Nanobody design against a bacterial nucleotidyltransferase domain protein

The target is a bacterial protein containing a polymerase beta nucleotidyltransferase domain. Its binding site combines hydrophobic side chains from helices and a strand with a cluster of aspartates and several loop residues.

The target sequence, which may cover just one domain: MTCKLSINEKNMIKKRIKDILSSEEEVQKIVVFGSFLESDMPNDIDIAVFQNSSNDYLPLSMKYRRLLRGLLPTIPYDIVPIHFYAKGSFLEHIKTGDIIFER

The starting binder, a nanobody: QLQLQESGPGLVKPSETLSLTCTVSGGSISSDGYFWGWIRQPPGKGLEWIGHIFHRRRPYYNPSLENRVTISVDTSKNQFSLKLSSVTAADTAVYYCARSDLSRPSEGDDEYRGQGTLVTVSS

Folding the sequences together gives this model.
Amino acid sequence: MTCKLSINEKNMIKKRIKDILSSEEEVQKIVVFGSFLESDMPNDIDIAVFQNSSNDYLPLSMKYRRLLRGLLPTIPYDIVPIHFYAKGSFLEHIKTGDIIFER
Amino acid sequence: QLQLQESGPGLVKPSETLSLTCTVSGGSISSDGYFWGWIRQPPGKGLEWIGHIFHRRRPYYNPSLENRVTISVDTSKNQFSLKLSSVTAADTAVYYCARSDLSRPSEGDDEYRGQGTLVTVSS
């Protein structure tokens, strides 16, 4: 499902994501990427959460989804917990995203 | 020990579809927390990210290629694949499949790549 989003609506969404997720102590950086940046009718909201905990992917993903439940527009979103020191070719796509939070 | 093995034709004619398969052994493509995907290196150039599947949900593609690329997964064969349509000589490259461990990185080495396979686009 897609909907048209103004620049102001996108900024409000980014601020909400930042405010909610940055309160978690392990979160170091949050990046929004993908179609949300490139279209006024994005297919979804892609959120990379760089964090420094020792937790596995699934507990982190479930926690961040729970924190955001019901607080964003009805557009689908994907949350990608990434360890802060992770490296590799697949991070290049995320590195060009919009950094909405960084400690 | 994890191994990734690329397979597919080494020669593809212009305008046709390049098709490669990555066979995974020593690990499961169904494991959570990994990116599985494709990168390539054209002769004399750096590595170019093609695309990946994130947690087997939906693929992410390099915007410069996204209208020509499809990445798919066959969990029953522990394989994933690349199809790149409408190829030209510019698509000649060494193609690698790869896995990235982004949830539990070790310093210096979070990416596992296959040995690579050269695909030449030529008449």
């Amino acid at each position: 499902m897609t909907c048209k989003l103004s620049i102001n609506e996108k900024n409000m969404i980014k601020k909400r994501i930042k405010d909610i997720l940055s309160s978690e102590e392990e979160v170091q950086k949050i990046v929004v990427f993908g179609s949300f940046l490139e279209s006024d009718m994005p297919n979804d909201i892609d959120i990379a959460v760089f964090q420094n905990s020792s937790n596995d992917y699934l507990p982190l993903s479930m926690k961040y989804r729970r924190l955001l439940r019901g607080l964003l527009p009805t557009i689908p979103y994907d949350i990608v917990p990434i360890h802060f020191y992770a490296k590799g070719s697949f991070l290049e796509h995320i590195k060009t995203g919009d950094i909405i939070f960084e400690r | 020990q994890l191994q990734l093995q690329e397979s597919g034709p080494g020669l593809v004619k212009p305008s046709e579809t390049l098709s490669l398969t990555c066979t995974v052994s020593g690990g499961s493509i169904s494991s959570d927390g990994y990116f599985w995907g494709w990168i390539r290196q054209p002769p004399g150039k750096g590595l170019e990210w093609i695309g990946h599947i994130f947690h087997r949900r939906r693929p992410y593609y390099n915007p410069s290629l996204e209208n020509r690329v499809t990445i798919s997964v066959d969990t029953s064969k522990n394989q994933f694949s690349l199809k790149l349509s409408s190829v030209t000589a510019a698509d000649t490259a060494v193609y690698y499949c790869a896995r990235s461990d982004l949830s539990r990185p070790s310093e210096g080495d979070d990416e596992y790549r296959g040995q690579g396979t050269l695909v030449t686009v030529s008449s």

Residues are numbered sequentially along each chain, not by an antibody scheme. All structures here, and all judgments that an edit strengthens, weakens or preserves binding, come from computation rather than measurement. Each trial edits the baseline, meaning the best binder so far.

The first trial is G37->K/F54->Y. In the binder, G37 of CDR1 grazes target F90, and F54 of CDR2 rests on target V80. The pair is predicted to be very harmful, and the starting design remains the baseline. No reliable binding arrangement emerges. A long, charged lysine may not fit where glycine sits beside an aromatic ring, although the trial does not separate the edits.

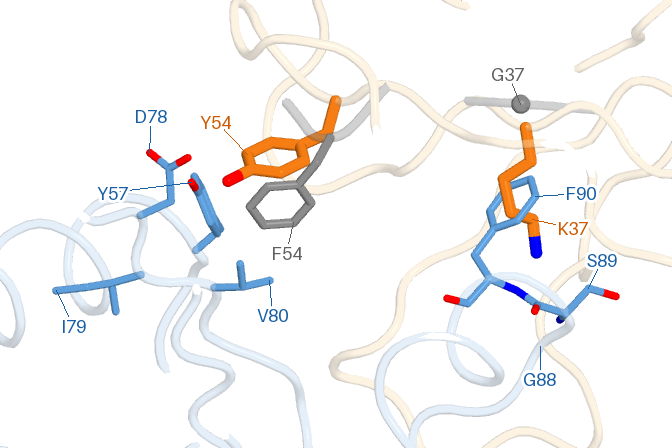
G37->K/F54->Y overlaid on the baseline pose near target V80 and F90, with old side chains gray, new ones orange and target residues blue. Here and below, any dashes link polar atoms that lie close in one sampled model; only those that persist from model to model count as bonds in the text.

Next comes R58->K/S103->R. Binder R58 forms salt bridges with target D44, D46 and D78, while S103 in CDR3 lies against target Y57. Computed binding stays about level, so the baseline stands. The lysine keeps target D44 and D46, and the new arginine pairs with target D56, but binder H55 loses its hydrogen bond to target Y57. Gains and losses plausibly cancel.

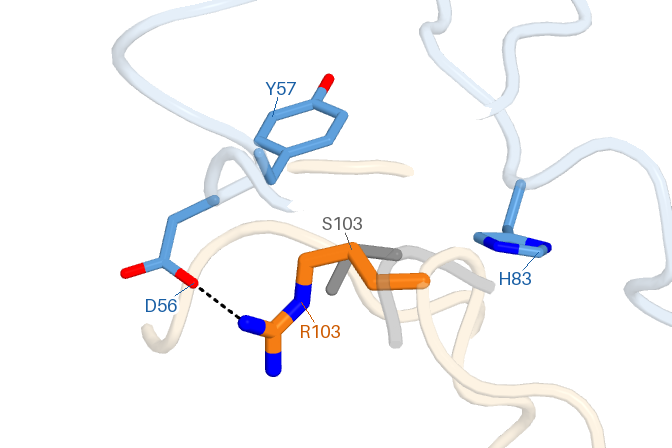
S103->R beside target D56, Y57 and H83.

L102->N/R104->N alters CDR3. Binder L102 touches target A86 and L91 and shares a backbone hydrogen bond with target H83, and binder R104 pairs with target D56. The variant scores far below the baseline and cannot be placed on the target with confidence. Removing a hydrophobic contact and a salt bridge together may leave the loop poorly anchored.

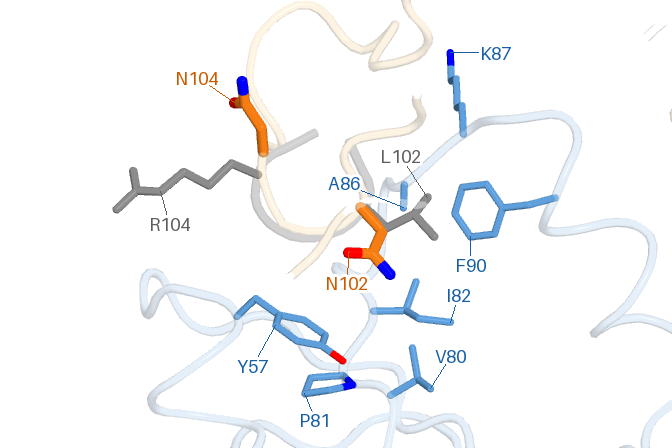
L102->N/R104->N with target Y57, I82, A86 and F90.

H52->L/L102->T replaces that same leucine along with a CDR2 histidine that leans on target F90. This combination is predicted to be harmless but no improvement, and is set aside. Binder L52 still meets target F90, while T102 touches target I82 and retains the bond to target H83. Since that bond uses main-chain atoms, it can probably survive some changes of side chain.

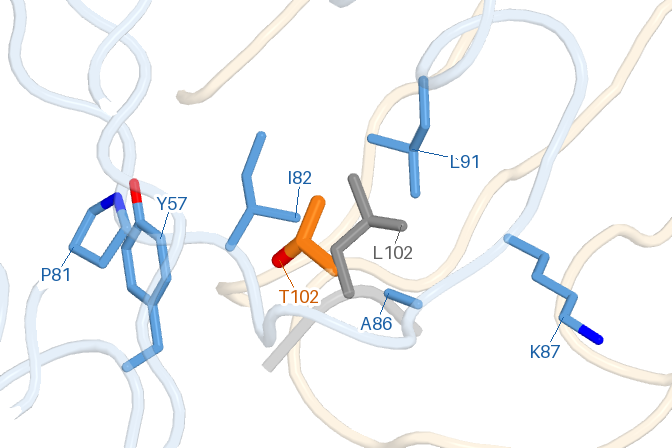
L102->T among target I82, A86 and L91.

In D32->Y/R104->H, the outgoing CDR1 aspartate sits against target Y57, and the arginine makes the salt bridge to target D56. Computed binding goes up, and both edits enter the baseline. Binder Y32 now covers target L58 as well as Y57, and H104 lies against target D56 and hydrogen-bonds to it. An aromatic ring likely suits the nonpolar helix surface better than a carboxylate, but neither edit can be credited alone.

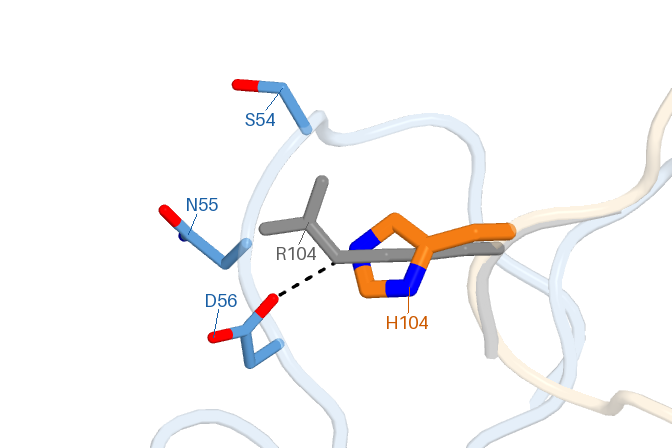
R104->H next to target S54, N55 and D56.

L102->Y changes a leucine that now contacts target I82 and bonds through its backbone to target H83. The edit is expected to reduce affinity and is dropped. Tyrosine keeps those interactions, spreads over target A86, K87, G88, F90 and L91, and hydrogen-bonds to the backbone of that F90. The added contacts do not explain the decline, though accommodating the ring may strain the loop.

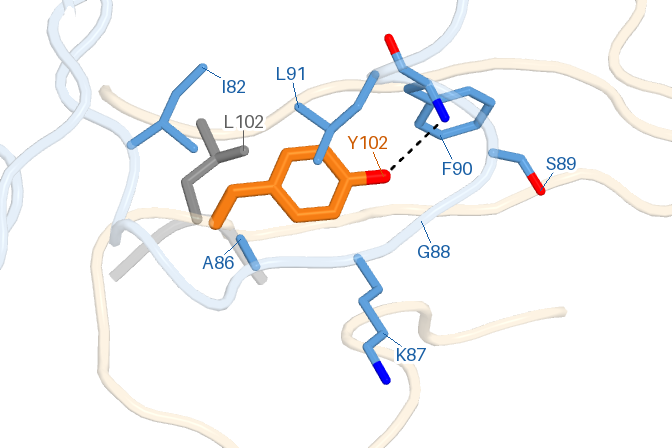
L102->Y with target I82, A86, F90 and L91.

Y60->R acts on a CDR2 tyrosine that touches target F33 and hydrogen-bonds to target D46. This variant is predicted to bind more weakly than the baseline. Arginine forms salt bridges with target D44, D46 and D78 but gives up target F33. Binder R58 already serves this acidic patch, so another positive charge may not repay the loss of the ring.

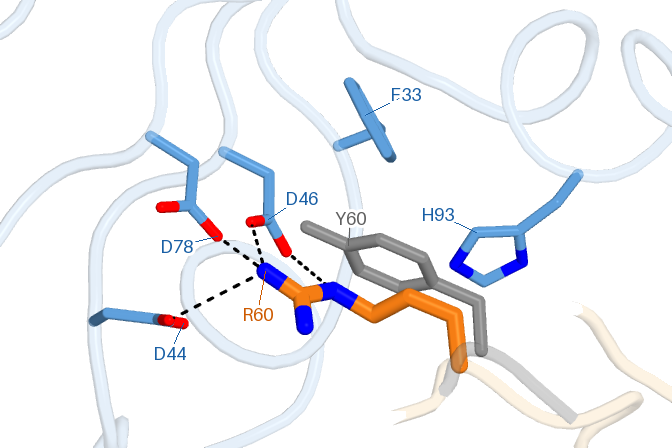
Y60->R facing target F33, D44, D46 and D78.

Y32->W/F54->Y enlarges two aromatic residues, the first lying on target Y57 and L58 and the second now on target Y57. Computed binding goes down, and neither edit is kept. Tryptophan reaches the same partners as before, while binder Y54 adds target V80, and binder L102 shifts from target I82 to Y57. The extra bulk may disturb neighboring packing, but the responsible edit is unclear.

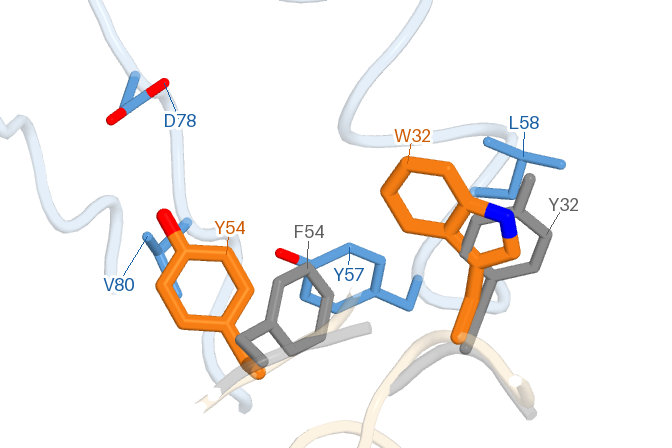
Y32->W/F54->Y around target Y57, L58, D78 and V80.

With H52->G/S103->N, the binder exchanges the histidine on target F90 and a serine that only brushes target Y57 and H83. The result scores about level with the baseline, which is retained. Glycine makes no lasting contact, and asparagine settles against target Y57. Either the histidine contributes little or the asparagine makes up for its removal.

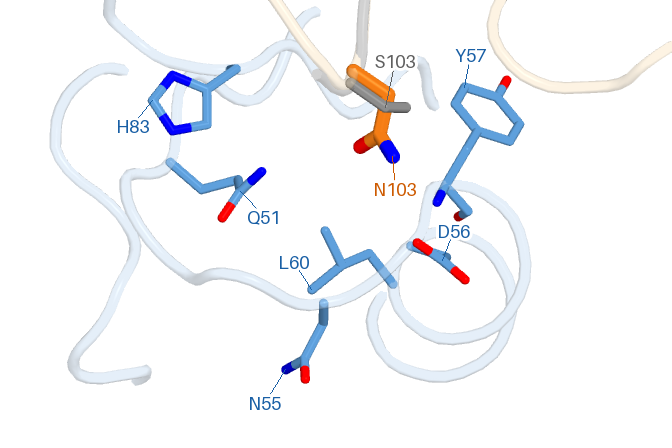
S103->N near target D56, Y57 and H83.

H52->Y revisits the histidine on target F90, this time alone. The edit is expected to enhance affinity greatly, and it joins the baseline. Tyrosine holds target F90 and extends to target H93. Histidine, leucine and glycine at this position all lack that extra contact, which suggests that the benefit comes from a ring long enough to span both helix residues.

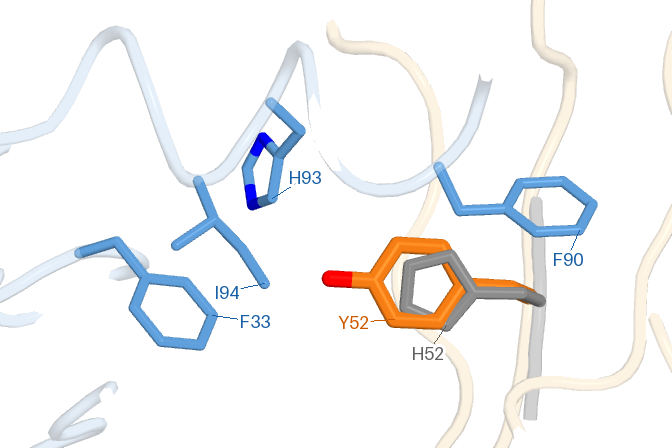
H52->Y beside target F33, F90, H93 and I94.

F35->E concerns a CDR1 phenylalanine nestled among target V80, F90, L91 and I94. Computed binding goes down sharply from the new baseline. Glutamate hydrogen-bonds to the backbone of target S89 and F90, but of its former hydrophobic partners only F90 remains. Burying a charge means stripping away its water, a cost these bonds probably cannot cover.

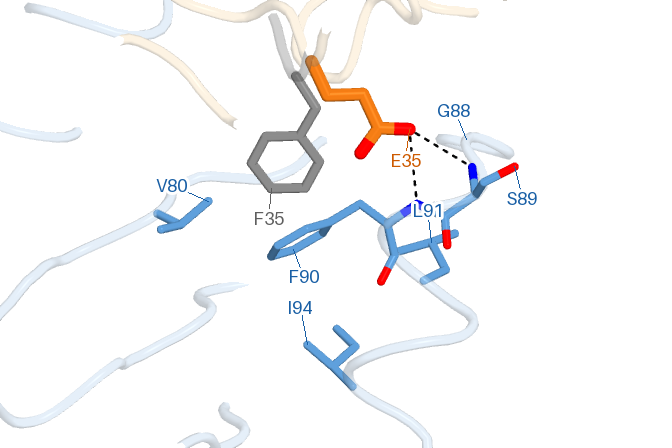
F35->E among target V80, S89, F90, L91 and I94.

D110->V replaces a CDR3 aspartate at the fringe of target Y85, A86 and K87. It is predicted to be very harmful. Valine finds no stable partner, and contacts disappear between binder P105 and target Y85 and between binder E111 and target G88. The aspartate may help shape CDR3 or complement the nearby target lysine, since its direct contacts seem too slight to explain the effect.

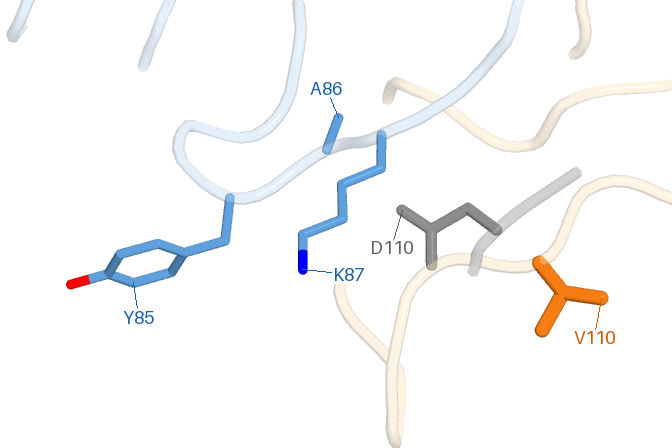
D110->V near target Y85, A86 and K87.

R56->N/R58->K edits two CDR2 arginines. The first has no consistent target partner, and the second pairs with target D44 and D46. The variant scores below the baseline. Asparagine remains unengaged and lysine preserves the pairing, yet binder R57 loses its salt bridge to target D78. One or both edits may therefore act by repositioning the residue between them.

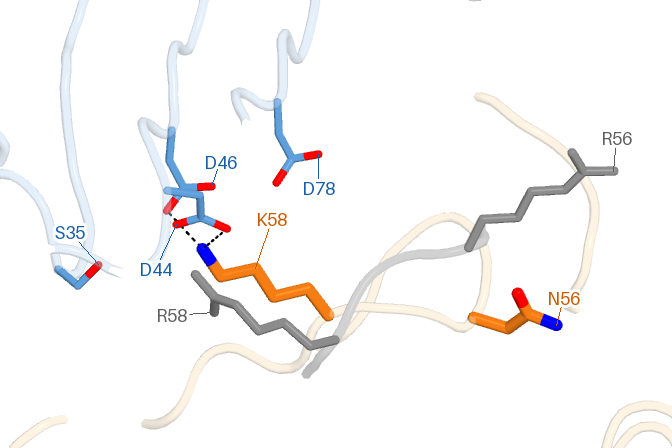
R56->N/R58->K with target D44, D46 and D78.

F54->L swaps a ring that currently lies over target D78 and V80 for a branched side chain. Affinity is expected to be roughly unchanged, and the baseline keeps phenylalanine. Leucine holds target V80 and touches target Y57 in place of D78. A hydrophobic group seems to be enough here, even without aromaticity.

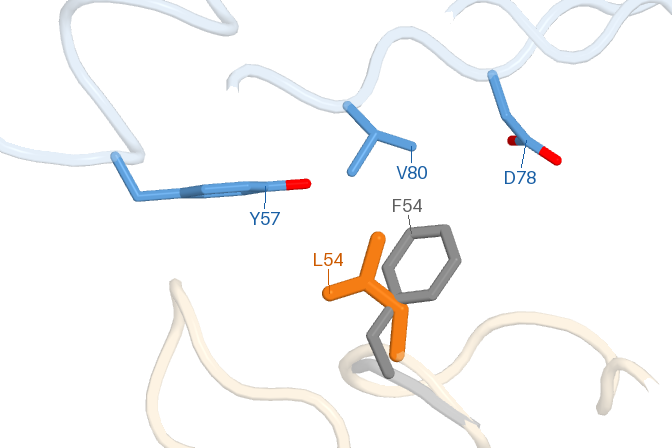
F54->L beside target Y57, D78 and V80.

Y32->D/R57->E restores the original aspartate where tyrosine covers target Y57 and L58, and reverses the charge of the arginine paired with target D78. The design is predicted to bind more weakly. Binder D32 reaches only target Y57, and binder E57 has no persistent contact. Reduced helix coverage and repulsion from the acidic patch could each contribute.

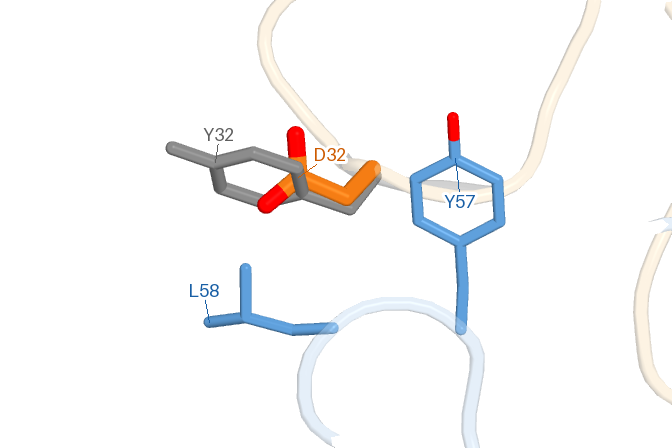
Y32->D next to target Y57 and L58.

H104->F changes the CDR3 histidine that rests on target D56 and hydrogen-bonds to it. This variant scores far below the baseline, and no dependable complex is predicted. A phenyl ring cannot donate that hydrogen bond and likely makes a poor neighbor for a carboxylate. Polarity alone may not suffice either, given the earlier paired trial with asparagine here.

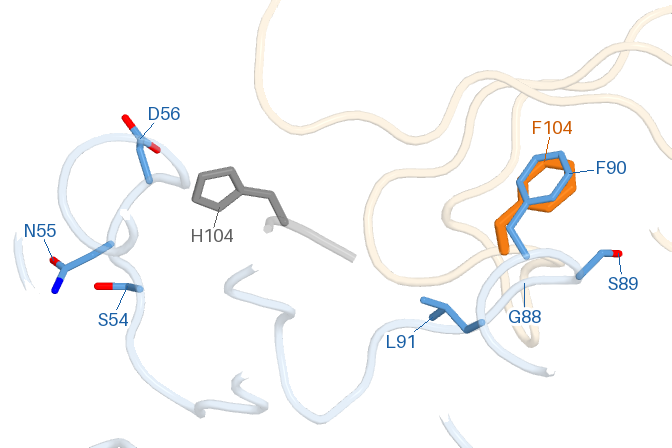
H104->F overlaid on the baseline pose, with target S54, N55 and D56.

Y32->D/Y52->H returns two tyrosines to their starting identities, one lying on target Y57 and L58 and the other on target F90 and H93. Computed binding goes down steeply. The aspartate retains only target L58, and the histidine only target F90. Narrower coverage of both helices is the likely cause, consistent with the large predicted gain from H52->Y alone.

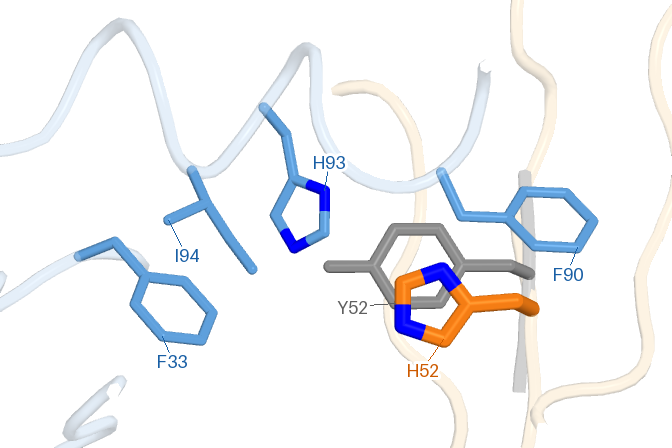
Y52->H with target F33, F90, H93 and I94.

G33->L adds a side chain at a CDR1 glycine that skims target Y57. The edit is expected to reduce affinity substantially. Leucine makes no closer contact, while binder F35 loses target L91 and I94. Glycine permits backbone angles that other residues resist, so it may be needed for the loop to seat that phenylalanine.

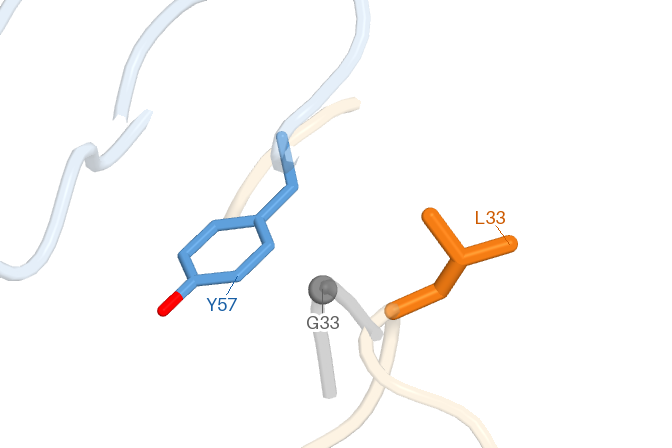
G33->L near target Y57.

G37->W/E111->L replaces the glycine bordering target F90 and a CDR3 glutamate that touches target G88 and hydrogen-bonds to the side chain and backbone of target S89. The pair is predicted to be very harmful, leaving no trustworthy placement of the binder. Tryptophan may crowd target F90, and a leucine side chain cannot make the glutamate's hydrogen bonds. Either could account for the result.

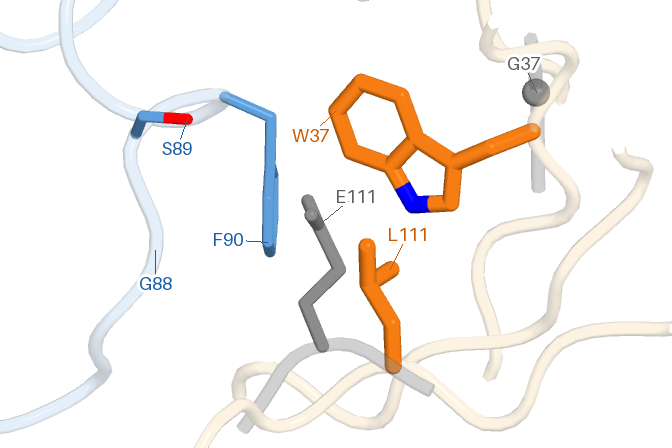
G37->W/E111->L overlaid on the baseline pose beside target G88, S89 and F90.

The best design overall carries D32->Y/H52->Y/R104->H. It is predicted to bind much more tightly than the starting nanobody, with moderate confidence in the modelled interface.

Its sequence: QLQLQESGPGLVKPSETLSLTCTVSGGSISSYGYFWGWIRQPPGKGLEWIGYIFHRRRPYYNPSLENRVTISVDTSKNQFSLKLSSVTAADTAVYYCARSDLSHPSEGDDEYRGQGTLVTVSS

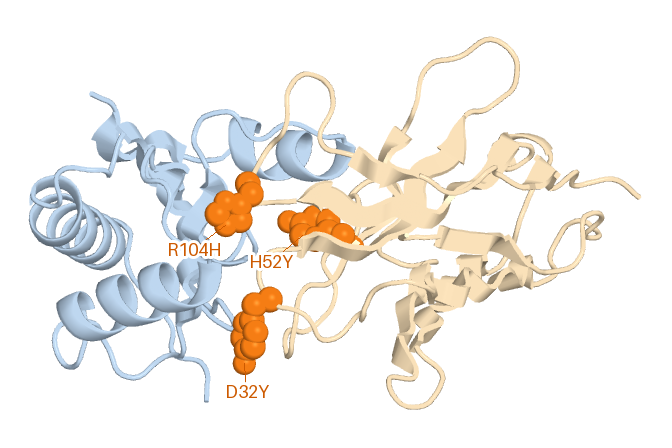
The whole final complex, with the target pale blue, the binder pale orange and the side chains changed by D32->Y/H52->Y/R104->H as orange spheres.

Against this target, the predictions favor an aromatic surface around target F90. Binder F35 fills the hydrophobic patch that includes target V80, L91 and I94, supported by the binder's framework residues I39 and W49. Tyrosine at binder position 52, spanning target F90 and H93, gives the clearest gain from a single edit. Tyrosine also appears to suit binder position 32, over target Y57 and L58, while position 54 accepts phenylalanine or leucine.

Around this core, the predictions favor well-placed polar partners: binder R57 and R58 toward target D78, D44 and D46, binder Y60 on target F33 and D46, and binder H104 on target D56. Binder E111 bonds to target S89, though it is never edited alone. Binder position 102 holds a backbone bond to target H83 and seems best left as leucine, with threonine tolerated in one combination.

The predictions disfavor a negative charge at binder position 35, phenylalanine at 104, tyrosine at 102 and arginine at 60, even where new contacts appear. They also favor preserving binder G33, D110 and probably G37, which hardly contact the target but may give the interface its shape and room to close.